Biochemist: What surface of the target does this nanobody cover?

Structural biologist: A largely helical patch on the UPF0235 protein RF_1332, with neighbouring loops, where hydrophobic side chains lie among charged ones. All structures and effects here are computed, with none measured by experiment.

Biochemist: I number each chain sequentially, without an antibody scheme.

The target is: MNKFYNYNSSSHQVLLNLKVKPNSKQNLISDFVIINNIPYLKLSIKATPEQGKANEEIINYLAKEWKLSRKDIEIIKGHTNSLKTILIKNIDEDYLNLIINSYIK

The starting binder is: ELQLVESGGGLVQAGGSLTVSCAASGRTSSIVGMAWSRQAPGKERELVAGILLDGRTYYADTVKGRFTISRDNAKNTLYLQMNSLKPEDTAMYYCAAYAESRYSSENVYRYWGQGTQVTVSG

Predicted structure:
């Protein structure tokens, strides 16, 4: 059981929390931050803070960076908030584990 | 089709060193990451180390500072250099590759090798 994400092995889906900084110089995934005992993966996004632009760029960036289908990534909470929750579908748990752990430390 | 063949396992004394290798063949251009996992009898498989296409690496806490993962992209070969080996490192070591699916270029599929045995005595 990994404390940085919530993976459902029966559905091959994961819930992942993000802390997003829009209007940045570059798209960048850095590391985790703990807010109220909840881990958030920090993500800088070049798009302006307009929610439609930043949210679409988040999905596009993560899909490209992690080699996932855009249709399998959905923001399910925090559409208008810097603290977001995404659902990723159709992902192998070991692959996810390799990706996420590369950002710890 | 992607195929993985491990080699380099064997018997080694505690404190010793060993390198295991994994040669990838077939659709190697689709590989986006590779990893070593291990499984001792009666235990769950453990992710030991991984390397992503961009060179980022991961190491389990139990092997940090002792093991080094590397990949020769020209030879499509993954290596695990294991130093300061301990009896608890005894396991079957499996190579894994994560590759874009040929049925859906958008999703990653996992491939396993057959494994190579590492036994640490003393």
């Amino acid at each position: 059981m990994n404390k940085f994400y919530n993976y459902n092995s029966s559905s091959h889906q994961v819930l992942l929390n993000l802390k997003v900084k829009p209007n940045s110089k570059q798209n960048l995934i850095s590391d985790f931050v703990i807010i109220n005992n909840i881990p958030y993966l920090k993500l800088s996004i070049k798009a302006t803070p307009e929610q439609g632009k930043a949210n679409e760029e988040i999905i596009n960036y993560l899909a490209k960076e992690w080699k996932l289908s855009r249709k399998d990534i959905e923001i399910i909470k925090g559409h208008t908030n810097s603290l977001k929750t995404i659902l990723i579908k159709n992902i192998d748990e070991d692959y996810l584990n390799l990706i996420i752990n590369s950002y710890i430390k | 089709e992607l195929q993985l063949v491990e080699s380099g396992g064997g018997l080694v004394q505690a404190g010793g060193s060993l390198t295991v290798s994994c040669a990838a063949s077939g659709r190697t251009s689709s590989i986006v990451g590779m990893a070593w996992s291990r499984q001792a009898p009666g235990k769950e498989r453990e992710l030991v180390a991984g390397i992503l296409l961009d060179g980022r690496t991961y190491y389990a806490d139990t092997v940090k500072g002792r093991f080094t993962i590397s990949r020769d992209n020209a030879k499509n070969t993954l290596y695990l250099q294991m130093n300061s080996l301990k009896p608890e490192d005894t396991a079957m070591y499996y190579c894994a590759a994560y590759a874009e699916s040929r049925y859906s270029s958008e999703n990653v599929y996992r491939y396993w090798g057959q494994g190579t045995q590492v036994t640490v005595s003393g």

Would I51R and L52Y in CDR2, with Y98R in CDR3, strengthen the binder's grip?

Structural biologist: No, the predicted grip is far weaker. Originally, binder L52 rests on target L98 and I99, and binder Y98 on target D94, Y95 and L98. The mutant has no reliable pose, so contacts cannot assign blame. The parent sequence, meaning the best so far, stays.

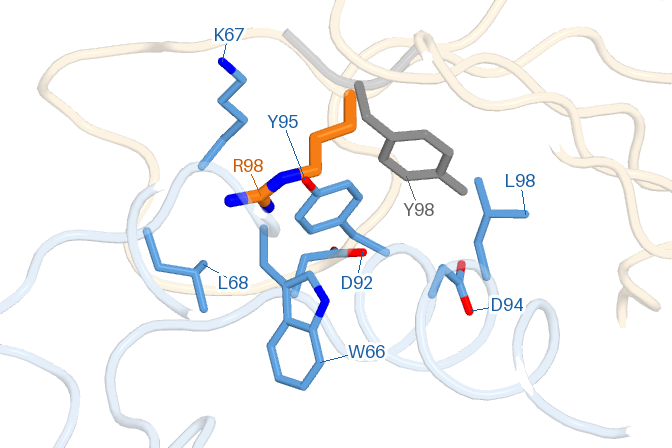
Y98R laid onto the parent's pose near target D94, Y95 and L98, with the old side chain gray, the new one orange and target residues blue. Here and below, any dashes link polar atoms that lie close in one sampled model; the text follows the consensus of the predictions, so the two can differ.

Biochemist: Say what N107S in CDR3 does to the interaction.

Structural biologist: Nothing notable; the modelled interaction holds. Serine gains packing on target L68 and a hydrogen bond to the target's S69 backbone, but binder R56 loses its salt bridge to target E65. These may cancel, and the parent sequence stays.

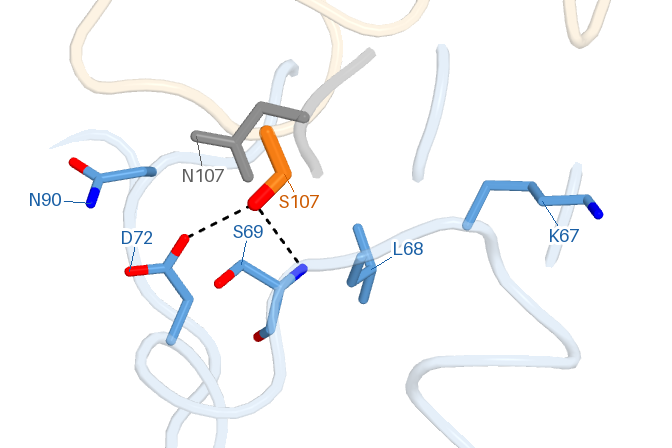
N107S beside target L68 and S69.

Biochemist: Please excuse the basic question, but what does E106F with N107S do to affinity?

Structural biologist: Raises it, by prediction, and both enter the parent sequence. The CDR3 glutamate lies against target S69, whereas phenylalanine reaches target H12, N90, I91 and D92. Since N107S alone is neutral, the ring's broader packing probably supplies the gain.

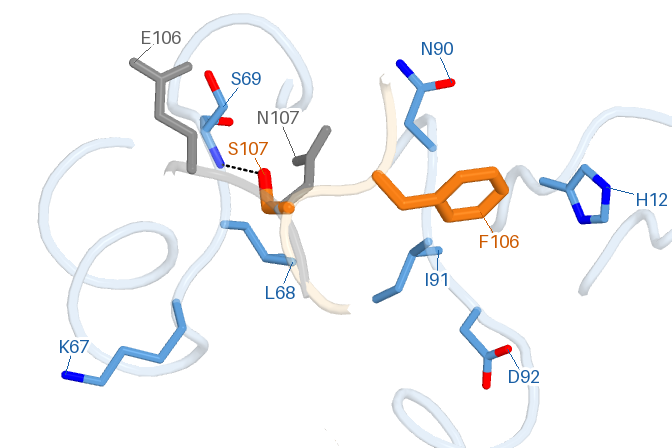
E106F and N107S with target H12, L68, S69, N90, I91 and D92.

Biochemist: Would Y98F strengthen the grip?

Structural biologist: Yes, it strengthens predicted binding and is kept. Both rings contact target D94, Y95 and L98, and binder L52 loses target I99, so contacts don't explain the gain. Perhaps tyrosine's hydroxyl is costly to bury here.

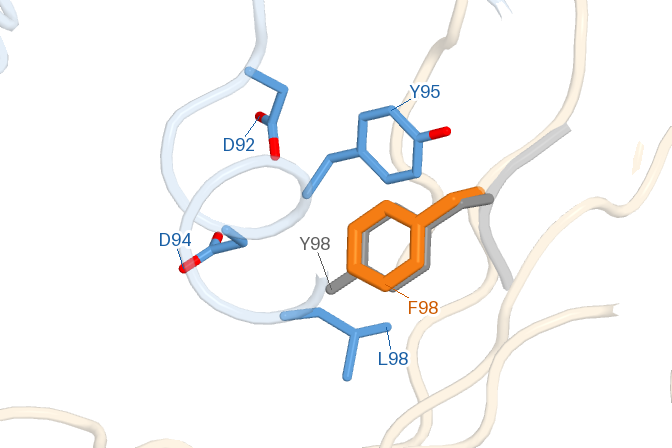
Y98F against target D94, Y95 and L98.

Biochemist: Say what G33A in CDR1 does alongside S105G, F106L and S107N in CDR3.

Structural biologist: They loosen the computed interaction and are dropped. Asparagine adds hydrogen bonds involving target S69, D72 and N90, but leucine lacks the ring's contact with target D92. Binder V108 and R110 also lose packing on target K67 and D92, respectively. Extra hydrogen bonds need not repay lost packing.

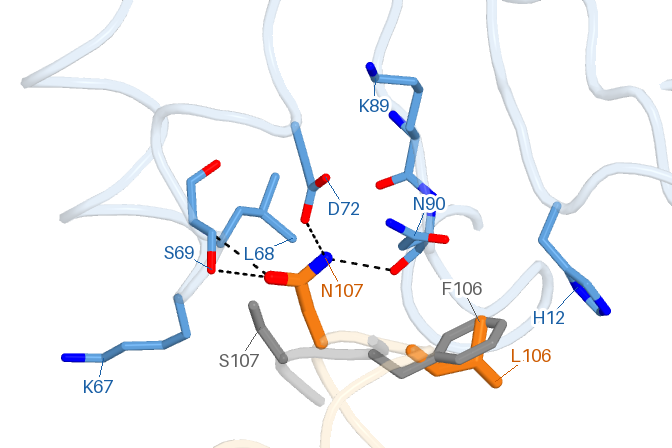
S107N and F106L near target H12, S69, D72 and N90.

Biochemist: What do M34Q in CDR1 and F98M do to affinity?

Structural biologist: Reduce it sharply in the model, so neither is kept. Binder residue 34 only grazes target L98 either way, while methionine at 98 keeps target D94 and Y95 but loses L98. That lost hydrophobic contact may matter, though neither substitution is isolated.

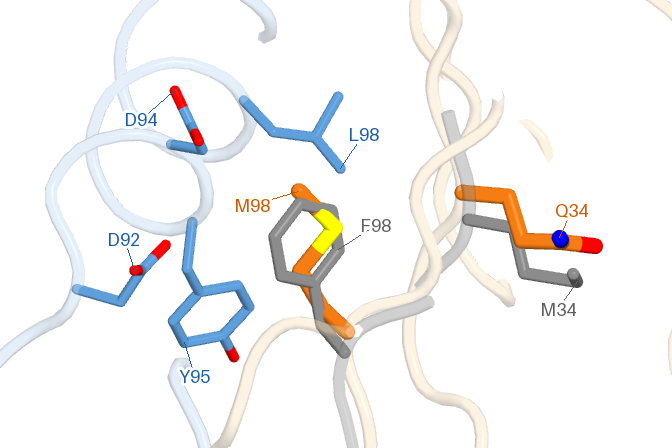
F98M and M34Q with target D94, Y95 and L98.

Biochemist: Would L52K, with R110N in CDR3, strengthen the grip?

Structural biologist: No, the expected grip weakens, and the parent sequence stays. Lysine hydrogen-bonds to target S102 and Y103, but binder R56 loses its bonds to them. Asparagine replaces salt bridges to target D92 and D94 with a hydrogen bond to D92, plausibly a poorer match for that acidic pair.

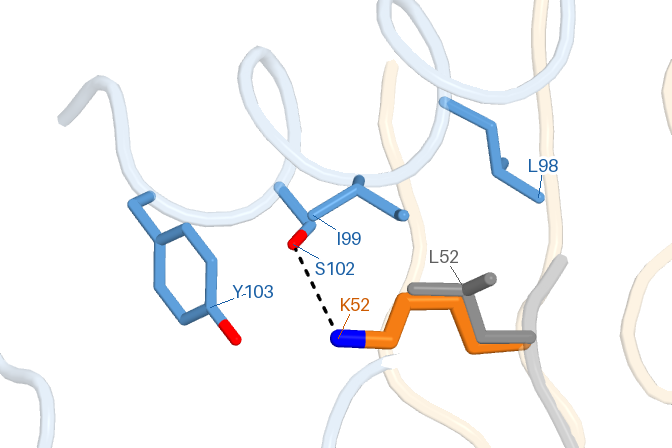
L52K near target L98, I99, S102 and Y103.

Biochemist: Say what F98Y, S105G and F106V do to the interaction.

Structural biologist: They loosen it greatly in the prediction and are discarded. Tyrosine keeps the same neighbours but restores the less favored hydroxyl. Valine, perhaps too short, makes no lasting contact with the patch around target N90, and binder V108 loses target K67.

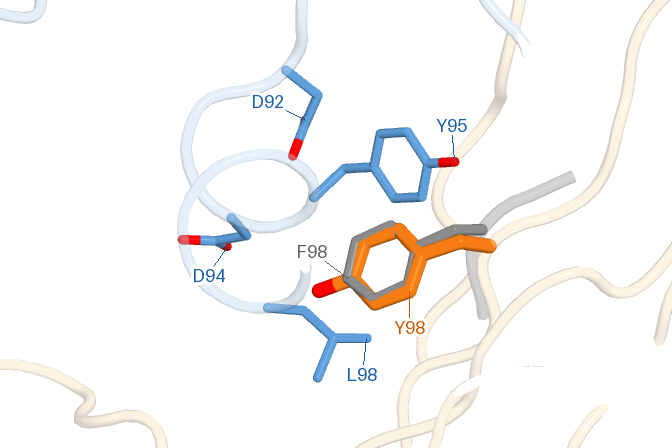
F98Y beside target D94, Y95 and L98.

Biochemist: What happens to affinity with T57I in CDR2 and R102K and S105T in CDR3?

Structural biologist: Predicted affinity rises, and all three join the parent sequence. Threonine at 105 settles against target N90, which serine only brushes, while binder I57 and K102 make no persistent contact. The added methyl group may help, but the credit cannot be divided.

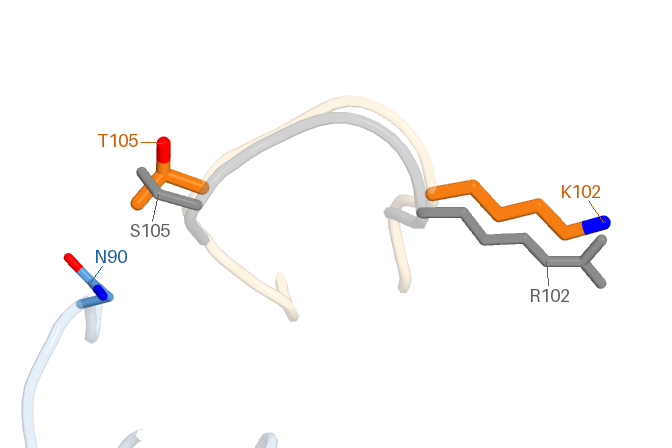
S105T and R102K with target N90.

Biochemist: Would S29F and G33A in CDR1, L52A in CDR2 and Y109K in CDR3 strengthen the grip?

Structural biologist: Yes, modelled binding strengthens, and all four carry forward. Binder residues 29 and 109 stay off the target, A33 grazes target L98, and A52 still rests on it. Meanwhile binder L53 gains target W66, K67 and Y95. A smaller neighbour may let that leucine settle in, though no mutant isolates this.

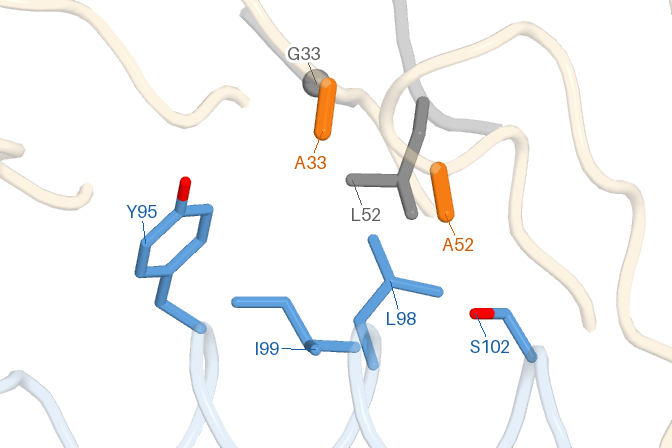
L52A and G33A near target Y95, L98 and I99.

Biochemist: Say what G50V in CDR2 and E100W in CDR3 do to the interaction.

Structural biologist: They loosen the computed interaction severely, so the parent sequence stays. Valine presses on target L98, and tryptophan adds target L68 to glutamate's contact with K67. But binder L53 loses target W66, K67 and Y95, suggesting that added bulk displaces existing packing.

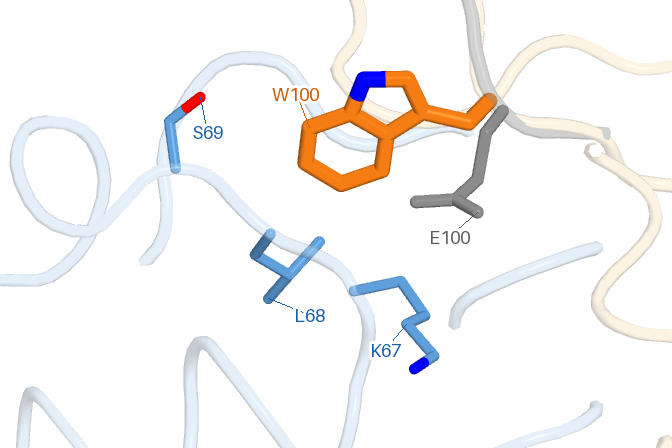
E100W beside target K67, L68 and S69.

Biochemist: What do I51N, F98L, T105P and F106W do to affinity?

Structural biologist: Reduce it greatly, by prediction, and none is kept. They alter the residues lying against target Y95, L98 and N90 all at once, and proline could reshape CDR3. Without a trustworthy pose, the cause remains open.

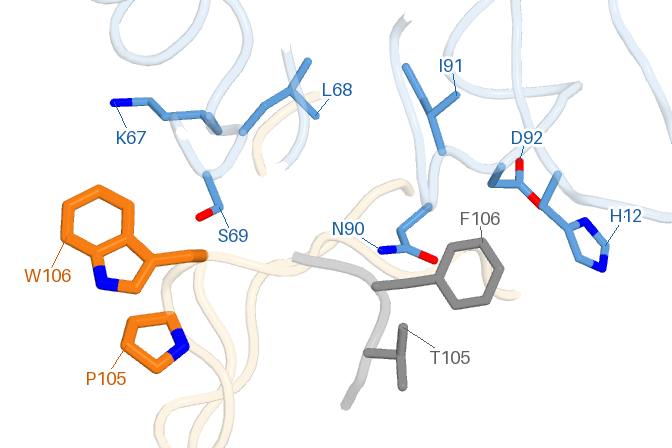
F106W and T105P laid onto the parent's pose near target H12, N90, I91 and D92.

Biochemist: Would F106K with S107G strengthen the grip?

Structural biologist: No, the modelled grip is much weaker, and both are dropped. Lysine gives up the ring's whole patch, glycine loses target L68, and binder T105 comes off target N90. This stretch of CDR3 seems to lose its footing.

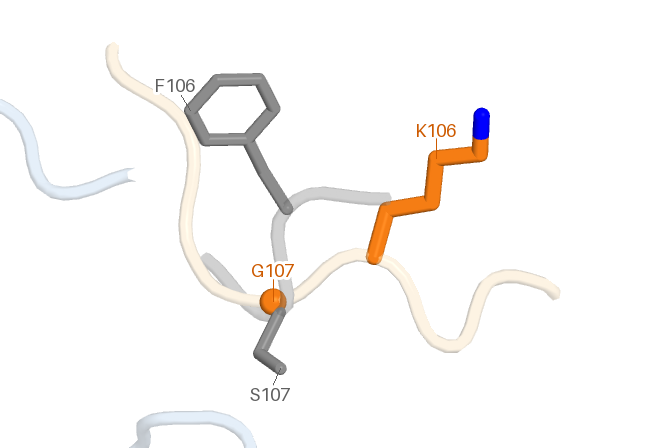
F106K and S107G, with the old binder laid onto the new pose and no target residue near enough to draw.

Biochemist: Say what G50K and R110K do to the interaction.

Structural biologist: They loosen the predicted interaction drastically and are rejected. No dependable pose emerges, so I can only speculate. Lysine at 50 may crowd target L98, and lysine at 110 may not span target D92 and D94 as arginine does.

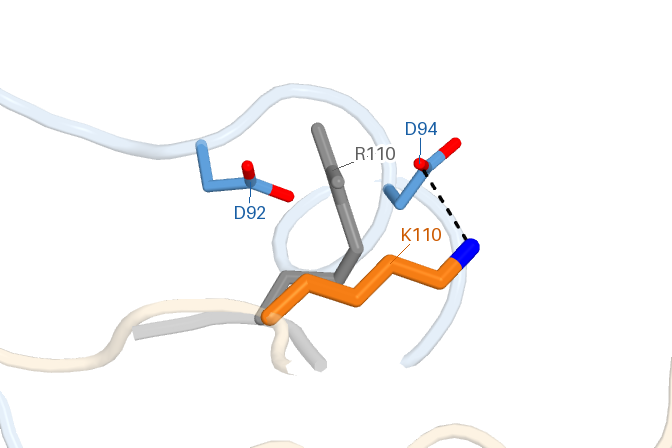
R110K with target D92 and D94.

Biochemist: And what do I57T and F98Y do to affinity?

Structural biologist: Reduce it steeply in the model, so the parent sequence stays. Threonine merely brushes target S102, while binder residues 98, 47 and 52 all lose their packing on target L98. That fits the earlier preference for phenylalanine, although I57T may contribute.

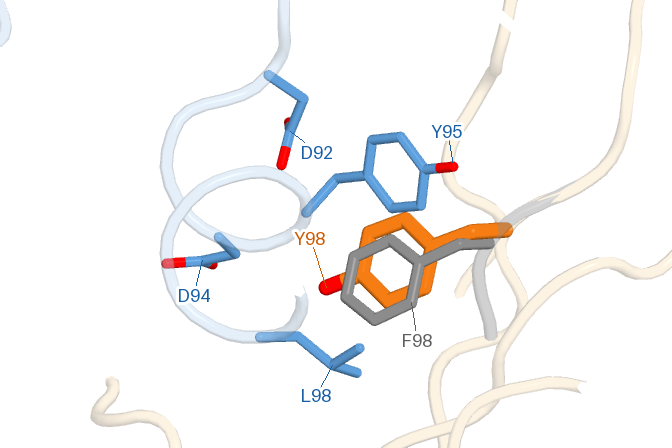
F98Y near target D92, D94, Y95 and L98.

Biochemist: Would F106I strengthen the grip?

Structural biologist: No, predicted binding stays roughly where it was, and phenylalanine remains. Isoleucine keeps target N90 but loses H12, I91 and D92. The ring's wider reach is apparently dispensable here, and a sizeable hydrophobic side chain may suffice.

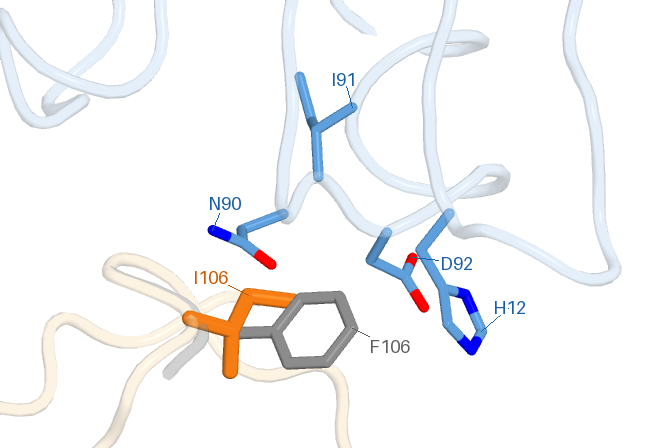
F106I with target H12, N90, I91 and D92.

Biochemist: Say what E100Q and T105S do to the interaction.

Structural biologist: Nothing notable; the computed interaction holds, and neither is adopted. Glutamine lies against target K67 as glutamate does, while serine only skims target N90. Neither the charge at binder 100 nor the methyl at 105 looks essential, unless their effects cancel.

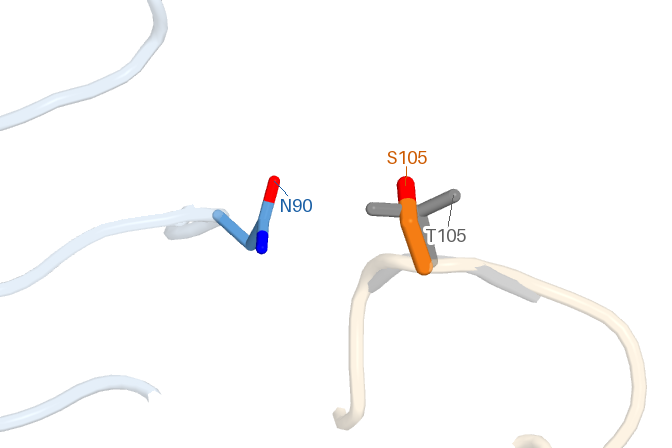
T105S beside target N90.

Biochemist: What do M34N, L53W, Y58T and R110H do to affinity?

Structural biologist: Reduce the expected affinity heavily, and none is kept. In CDR2, tryptophan gains target E65 but loses Y95 and I99, while threonine retains target N101. Histidine touches target D92 and D94 without arginine's salt bridges, and binder residue 34 stays peripheral. Lost packing and lost charge pairing could both contribute.

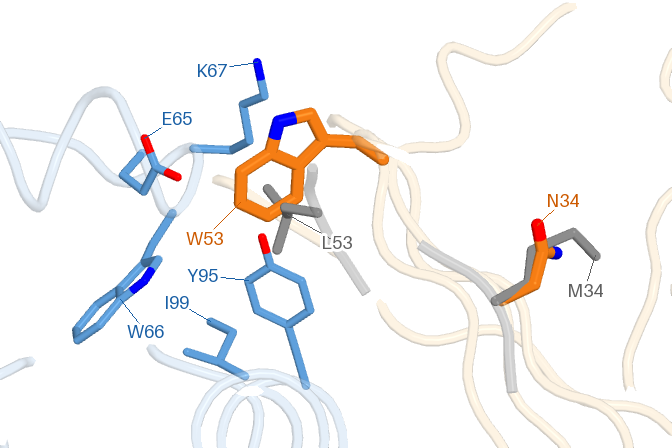
L53W and M34N near target E65, W66, K67, Y95 and I99.

Biochemist: Which design comes out best overall?

Structural biologist: The one carrying S29F, G33A, L52A, T57I, Y98F, R102K, S105T, E106F, N107S and Y109K. It is predicted to bind far better than the start, with a confidently modelled interface.

Its sequence is: ELQLVESGGGLVQAGGSLTVSCAASGRTFSIVAMAWSRQAPGKERELVAGIALDGRIYYADTVKGRFTISRDNAKNTLYLQMNSLKPEDTAMYYCAAFAESKYSTFSVKRYWGQGTQVTVSG

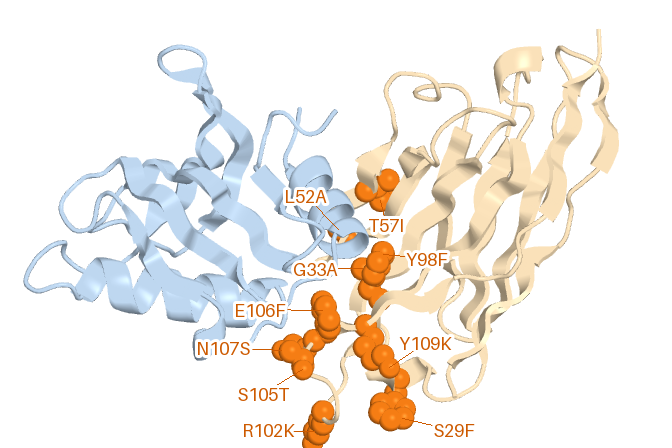
The final complex, with the target pale blue, the binder pale orange and side chains that differ from the start as orange spheres.

Biochemist: So what does this target want from a binder?

Structural biologist: The predictions favor snug hydrophobic cover of target Y95 and L98. Binder F98 touches both and does better than tyrosine. Binder V32, L47, A52 and V108 surround them, and L53 extends the cover to target W66, K67 and I99. At the edges, the predictions favor phenylalanine or isoleucine at binder 106, against target N90, and apparently arginine at 110, pairing with target D92 and D94. Binder R56 and Y58 cover target N101 to Y103.

The warnings come mostly from combined substitutions, so they are less certain. Avoid bulk at binder 50 and 53, polar groups at 98, short or charged side chains at 106, and new contacts that cost existing packing.